Engineer: The site is an exposed beta sheet where hydrophobic side chains lie among charged ones, so a binder has to cover the former without stranding the latter. The target is the sigma 54 modulation protein / S30EA ribosomal protein from Planctomycetota.

Target sequence: MDWQIRGLNISLSKPLKKHTESKLIAPLRKFKNAVNKVVIRFQDADLANHHSEVSAKALVILSNGRVIEIEQTNRNYYDAINQLADRIKLNVSKNLNKQRDKQRRASTRRVGNLFKRRSSN

Starting minibinder: SLYEEMREFKREIAQILRDMGLRYSDDVPDGFYVSDGEDGKIAVLMPAKYKDELLERLKEKGFEVVEAQRLPNLDGDPDYDIMFLRIRRAQ

Computed backbone of the complex, before any changes:
Amino acid sequence: MDWQIRGLNISLSKPLKKHTESKLIAPLRKFKNAVNKVVIRFQDADLANHHSEVSAKALVILSNGRVIEIEQTNRNYYDAINQLADRIKLNVSKNLNKQRDKQRRASTRRVGNLFKRRSSN
Amino acid sequence: SLYEEMREFKREIAQILRDMGLRYSDDVPDGFYVSDGEDGKIAVLMPAKYKDELLERLKEKGFEVVEAQRLPNLDGDPDYDIMFLRIRRAQ
Repeated sequence: MDWQIRGLNISLSKPLKKHTESKLIAPLRKFKNAVNKVVIRFQDADLANHHSEVSAKALVILSNGRVIEIEQTNRNYYDAINQLADRIKLNVSKNLNKQRDKQRRASTRRVGNLFKRRSSN
Repeated sequence: SLYEEMREFKREIAQILRDMGLRYSDDVPDGFYVSDGEDGKIAVLMPAKYKDELLERLKEKGFEVVEAQRLPNLDGDPDYDIMFLRIRRAQ
């Protein structure tokens, strides 16, 4: 699993980077080969002038090509990451369950129909 | 605002991909995905087979690829490996 942690208009502190790695990145590695890449972005939230508002956004690319993107706002980056980590784990789990259900249905219909479609565009 | 500039940038990139015959999808083997990035950049996900055409069109329209990574598609065809691209306006 590849991963990147970036800040927009902020200096990414070592404690914040370590928190993100332990809280979000490390748990995602436990999905084994299901997650290809994770990109985390921190920024001051562009919201109705709440100076204490911050944002964490995750872009997660699964090995099956599925993309999950979630943005979480909070009063501080640590709480934003905590909430984002929970939402990302739930969404990854849901996506893997959907993929498993599709594979079971394809097996019960016809043998060899494992891929939905290829684009020739 | 920076928010509006990034939104317009995403729209421009998405239009290029649509002009290539691709459609927006969060299931990338079926199409493309565009996310706003950091530092005025855009992230693009698409099947690897369309990379060369996108690069040509980006150059023509004044865009520059600053990062390119091929992510293996474990479900299948190497032509459908996922390209992760980071794009900016050319300087």

Analyst: All structures and binding outcomes here are computed predictions, not measurements.

Engineer: The first candidate changes binder isoleucine 82, which rests against target Gly65, to glutamine. Is predicted binding tighter, looser or the same?

Analyst: Much looser, with no reliable placement on the target. A polar amide probably suits this close contact poorly.

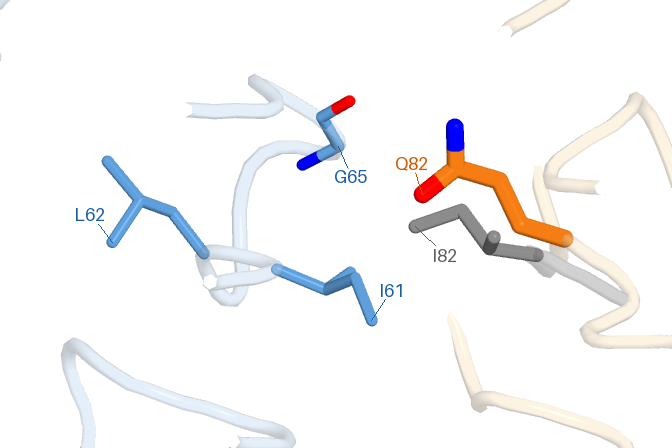
Isoleucine 82 to glutamine, overlaid on the earlier pose near target Ile61 and Gly65, with the old side chain gray, the new orange and target residues blue. Dashes in these pictures mark polar contacts in a single prediction; a bond that most other predictions lack is treated as absent in the text.

Engineer: Tyrosine 50 to serine alters a helix residue with no steady target contact. Is it tolerated without loss of predicted affinity?

Analyst: No, the predicted loss is large, and the binder's position becomes uncertain. Interface contacts don't explain this.

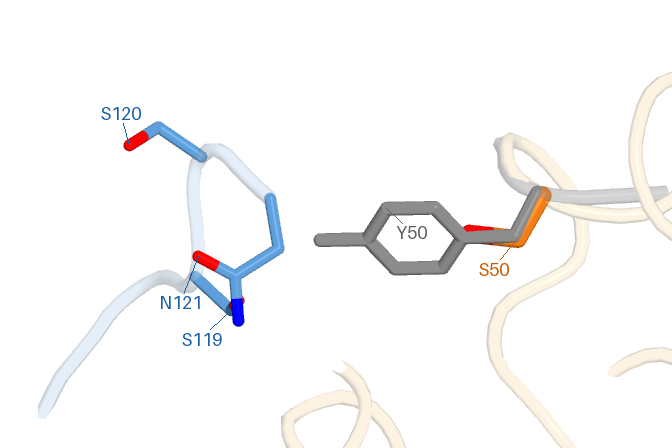
Tyrosine 50 to serine, overlaid on the earlier pose near target Ser119, Ser120 and Asn121.

Engineer: Take lysine 49 to arginine with glutamate 67 to aspartate. Lys49 has no lasting target partner, while Glu67 hydrogen-bonds to target Gln4 and pairs with target Arg6. Is modelled binding up, down or flat?

Analyst: Sharply down, with no dependable complex. The shorter aspartate may not reach those partners, though neither edit is isolated.

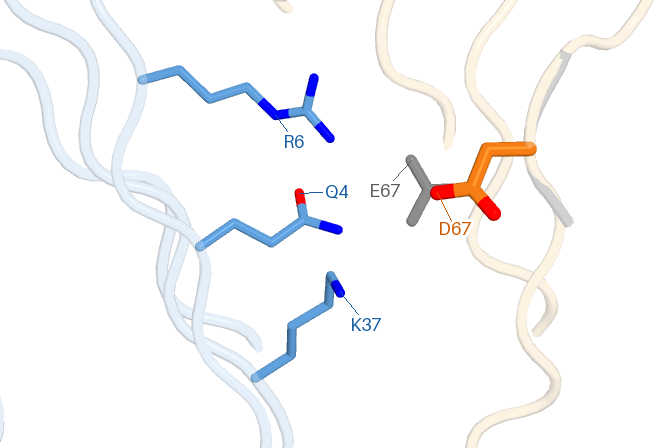
Glutamate 67 to aspartate, overlaid on the earlier pose near target Gln4, Arg6 and Lys37.

Engineer: Aspartate 77 to glutamate lengthens a loop residue lacking steady target contact. Is the predicted binder better, worse or equivalent?

Analyst: Far worse. It finds no convincing placement, and the contacts offer no reason.

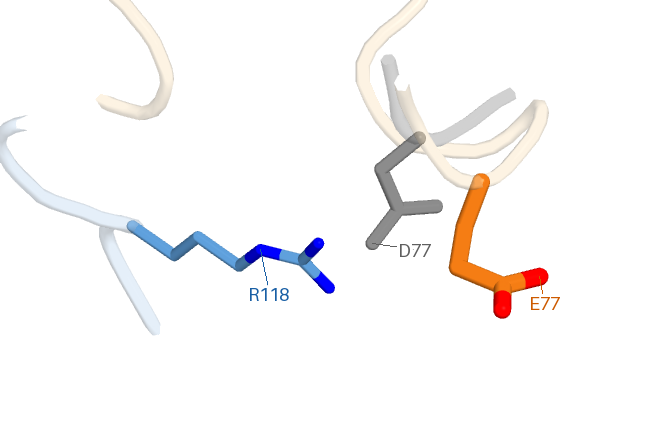
Aspartate 77 to glutamate, overlaid on the earlier pose near target Arg118.

Engineer: Consider aspartate 27 to arginine with tyrosine 33 to isoleucine. Asp27 grazes target residues 64 to 66. Tyr33, on the first strand, covers target Leu59, Val67 and Glu69, hydrogen-bonding to that glutamate. What is the verdict?

Analyst: Much looser predicted binding. Arg27 still only grazes, Ile33 keeps just target Val67, and binder Gly37 loses its bond to target Arg41. Losing the broad ring and its hydroxyl is the likelier cause, but the charge reversal could contribute.

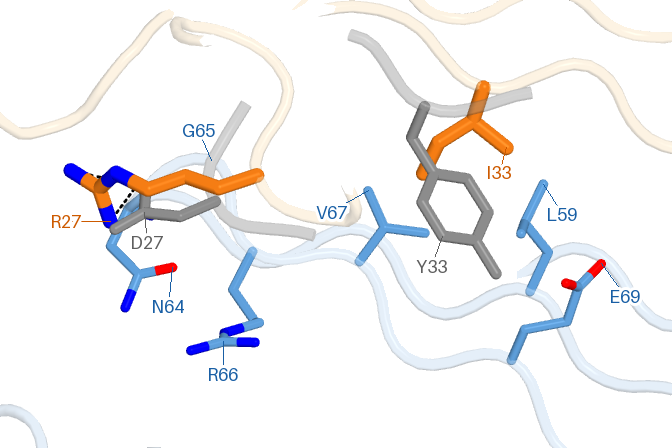
Tyrosine 33 to isoleucine and aspartate 27 to arginine, near target Leu59, Arg66, Val67 and Glu69.

Engineer: Still on the starting design, take glycine 37 to serine and aspartate 75 to asparagine, both in loops. Gly37's backbone bonds to target Arg41, and Asp75 holds nothing steadily. Does affinity survive?

Analyst: Yes, predicted affinity even improves, making this the best design so far. Ser37 only brushes target Arg41, and Asn75 stays unengaged. Elsewhere, binder Leu2, Ser35 and Asp39 gain contacts with target Asn9, Lys57 and Leu8, respectively. The benefit may be indirect, from either edit.

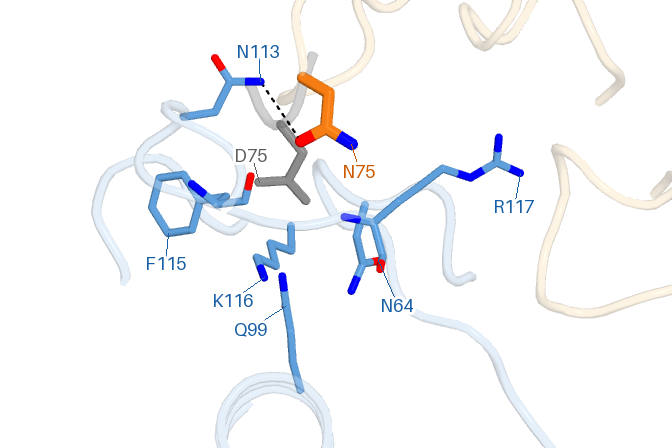
Aspartate 75 to asparagine, near target Asn64, Lys116 and Arg117.

Engineer: With both carried forward, add aspartate 26 to asparagine. This loop residue forms a salt bridge with target Arg66 and a backbone bond with target Val67. Up, down or flat?

Analyst: Predicted binding is flat, so Asp26 stays. Asparagine keeps the backbone bond without the salt bridge, suggesting the charge is dispensable.

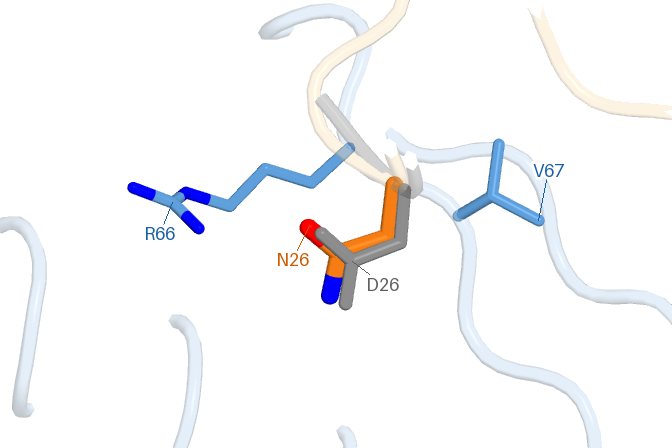
Aspartate 26 to asparagine, beside target Arg66 and Val67.

Engineer: Evaluate valine 28 to lysine with aspartate 39 to glutamate, both in loops. Val28 pairs backbones with target Gly65, while Asp39 touches target Leu8 and bonds to the backbone of target Asn9.

Analyst: A far worse predicted binder, with no trustworthy pose. Lysine might be repelled by target Arg66, or glutamate might overshoot its partner.

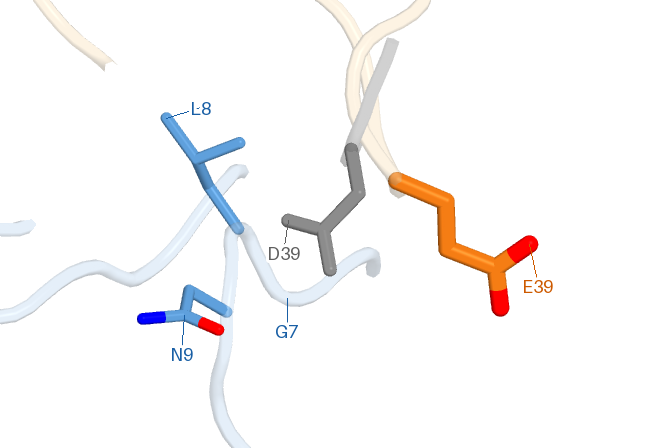
Aspartate 39 to glutamate, overlaid on the earlier pose near target Gly7, Leu8 and Asn9.

Engineer: Alanine 43 to isoleucine alters a second-strand residue in faint contact with target Leu59. Tighter, looser or the same?

Analyst: Tighter in the prediction, and this becomes the best design so far. Ile43 packs against target Val39 and Leu59, and binder Phe84 gains target Ile61. The larger hydrophobic side chain probably fills space that alanine leaves empty.

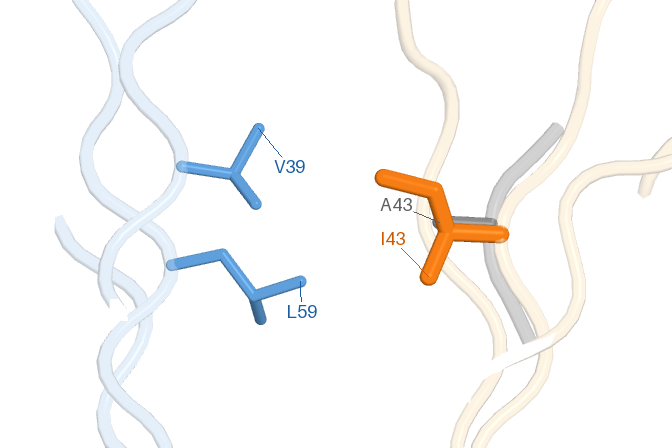
Alanine 43 to isoleucine, beside target Val39 and Leu59.

Engineer: Now combine tyrosine 33 to lysine, isoleucine 43 to tyrosine and leucine 71 to valine. Tyr33 covers target Leu59, Val67 and Glu69; Ile43 meets target Val39 and Leu59; Leu71 meets target Asn36, Lys37 and Ile61. Is that tolerated?

Analyst: Yes, with predicted affinity about unchanged, and it isn't adopted. Lys33 forms a salt bridge with target Glu69, and Tyr43 bonds to target Gln4, but both leave target Leu59. Val71 drops target Lys37, and binder residues 26 and 28 lose their backbone bonds. Gains and losses plausibly cancel.

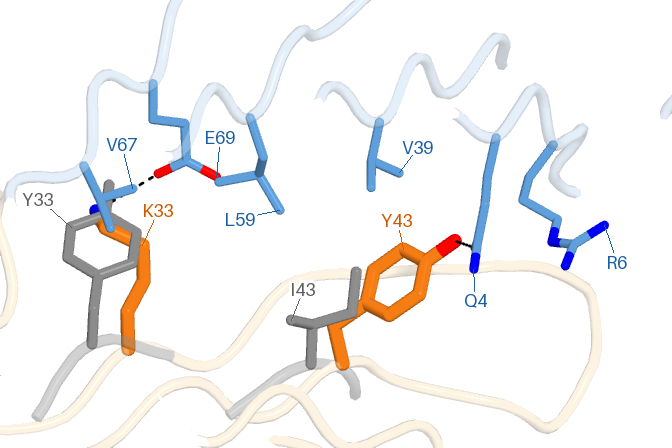
Tyrosine 33 to lysine and isoleucine 43 to tyrosine, near target Gln4, Val39, Leu59 and Glu69.

Engineer: Next come valine 28 to isoleucine, leucine 45 to arginine and phenylalanine 84 to asparagine. Val28 bonds to target Gly65. On the strands, Leu45 covers target Ile61 and Val67, and Phe84 covers target Lys37, Val39 and Ile61. Which way does modelled binding move?

Analyst: Steeply down, with no credible docking. Putting a charge and an amide against the hydrophobic patch is the likely cost, though the edits aren't separated.

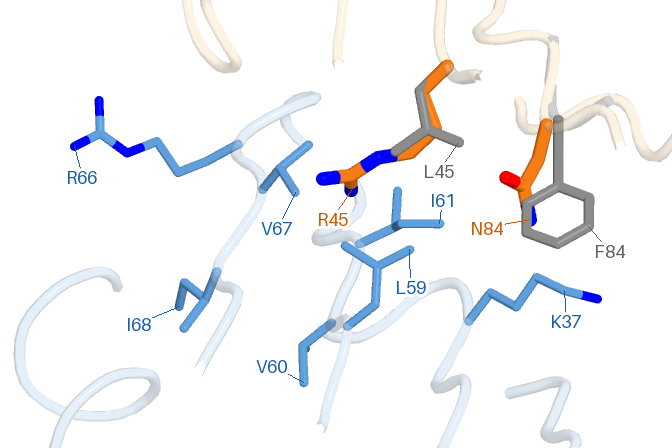
Phenylalanine 84 to asparagine and leucine 45 to arginine, overlaid on the earlier pose near target Lys37, Ile61 and Val67.

Engineer: Aspartate 26 to asparagine returns, now alongside Ile43, with Asp26 still engaging target Arg66 and Val67. Better, worse or equivalent?

Analyst: Equivalent in predicted binding, and again not kept. Asn26 retains the backbone bond, while binder Asp27 takes over the salt bridge to target Arg66, perhaps compensating.

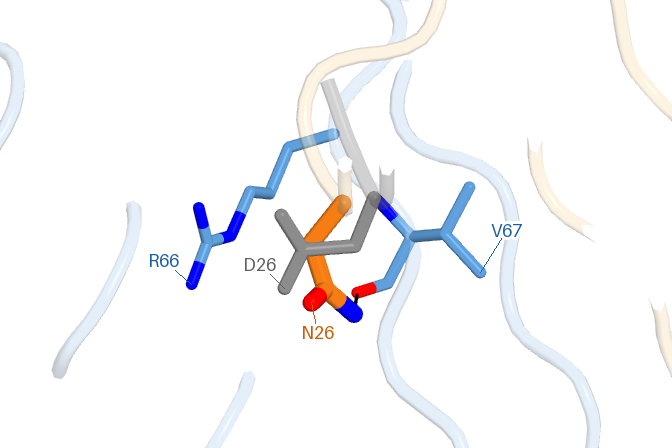
Aspartate 26 to asparagine, beside target Arg66 and Val67.

Engineer: Give a verdict on three loop edits: arginine 23 to phenylalanine, proline 29 to threonine and leucine 74 to valine. Arg23 has no regular target contact, Pro29 rests on target Gly65, and Leu74 touches and pairs backbones with target Ser63.

Analyst: Tighter, as modelled, giving the best design so far. Phe23 stays unengaged, Thr29 only skims the target, and Val74 keeps its contacts and adds target Asn64. Binder Asp27 and Val28 gain packing on target Arg66 and Val67, though some packing elsewhere is lost. The loops may seat better, but no single edit earns the credit.

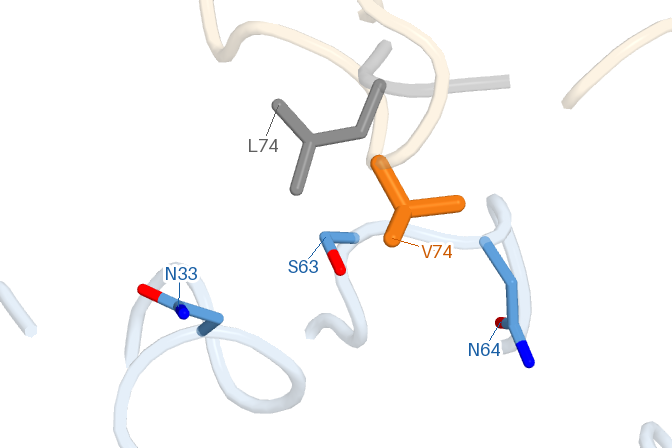
Leucine 74 to valine, near target Asn33, Ser63 and Asn64.

Engineer: On that design, is serine 37 to tyrosine tolerated? Ser37 now lies against target Arg6 and Arg41.

Analyst: Yes, expected affinity is about unchanged, so serine stays. The ring spreads across the sheet, bonding to target Glu69 and the backbone of target Ala58 and Leu59. Binder Ser35 loses target Leu59 and binder Asp36 its salt bridge with target Lys57, which may offset the gain.

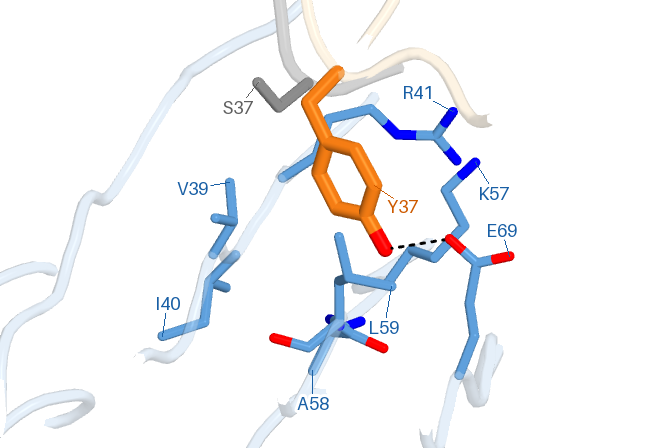
Serine 37 to tyrosine, near target Arg41, Lys57, Ala58, Leu59 and Glu69.

Engineer: Take glutamate 60 to alanine with valine 74 to lysine. Helical Glu60 has no steady target partner, and Val74 meets target Ser63 and Asn64. Is computed binding up, down or flat?

Analyst: Flat, and neither edit is kept. Lys74 reaches target Asn33 and preserves the backbone bond to target Ser63, which may matter more than the side chain.

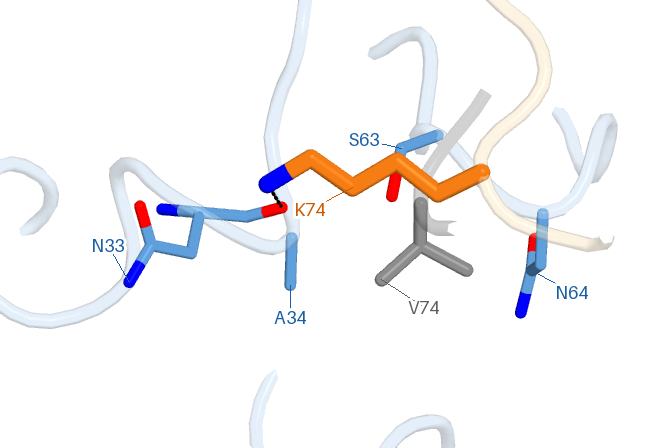
Valine 74 to lysine, near target Asn33, Ser63 and Asn64.

Engineer: Evaluate valine 28 to isoleucine alone. Val28 touches target Gly65 and Val67, pairing backbones with the glycine.

Analyst: An equivalent predicted binder, so valine stays. Ile28 makes the same contacts. This suggests the earlier loss involving this edit comes from Arg45, Asn84 or both, although the surrounding design differs.

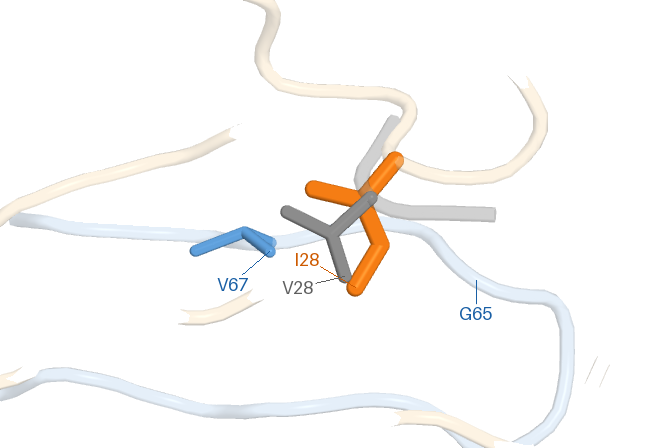
Valine 28 to isoleucine, beside target Gly65 and Val67.

Engineer: Which design is best overall?

Analyst: The one carrying Phe23, Thr29, Ser37, Ile43, Val74 and Asn75. It is predicted to bind far better than the start, with a confidently modelled interface.

Final sequence: SLYEEMREFKREIAQILRDMGLFYSDDVTDGFYVSDSEDGKIIVLMPAKYKDELLERLKEKGFEVVEAQRLPNVNGDPDYDIMFLRIRRAQ

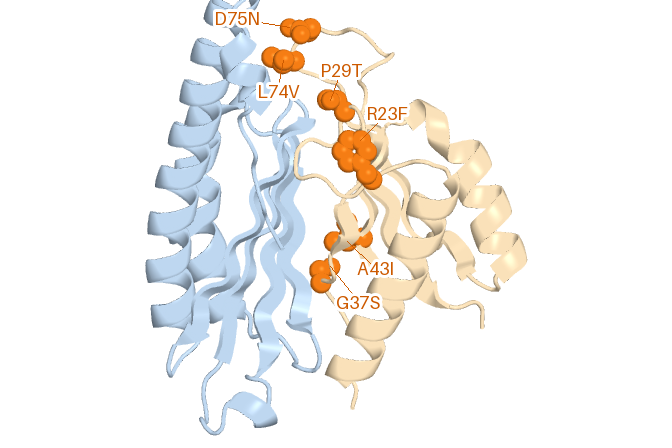
The final complex, with the target pale blue, the binder pale orange and side chains that differ from the start as orange spheres.

Engineer: What does this target want from a binder?

Analyst: The predictions favor a hydrophobic center, with binder Tyr33, Ile43, Leu45, Leu71 and Phe84 covering target Val39, Leu59, Ile61 and Val67. Around it they favor matched polar groups: binder Tyr33 and Ser35 for target Glu69, binder Asp27, Asp36 and Glu38 for target Arg66, Lys57 and Arg6, and binder Glu67 for target Gln4. Binder positions 26, 28 and 74 hold the edge through their backbones and accept some side-chain variation.

They disfavor glutamine at binder position 82 and, judging from combined edits, polar replacements at 45 and 84, isoleucine at 33 and a shorter acid at 67. They also favor avoiding Lys28 with Glu39, and keeping Tyr50 and Asp77, although neither steadily touches the target.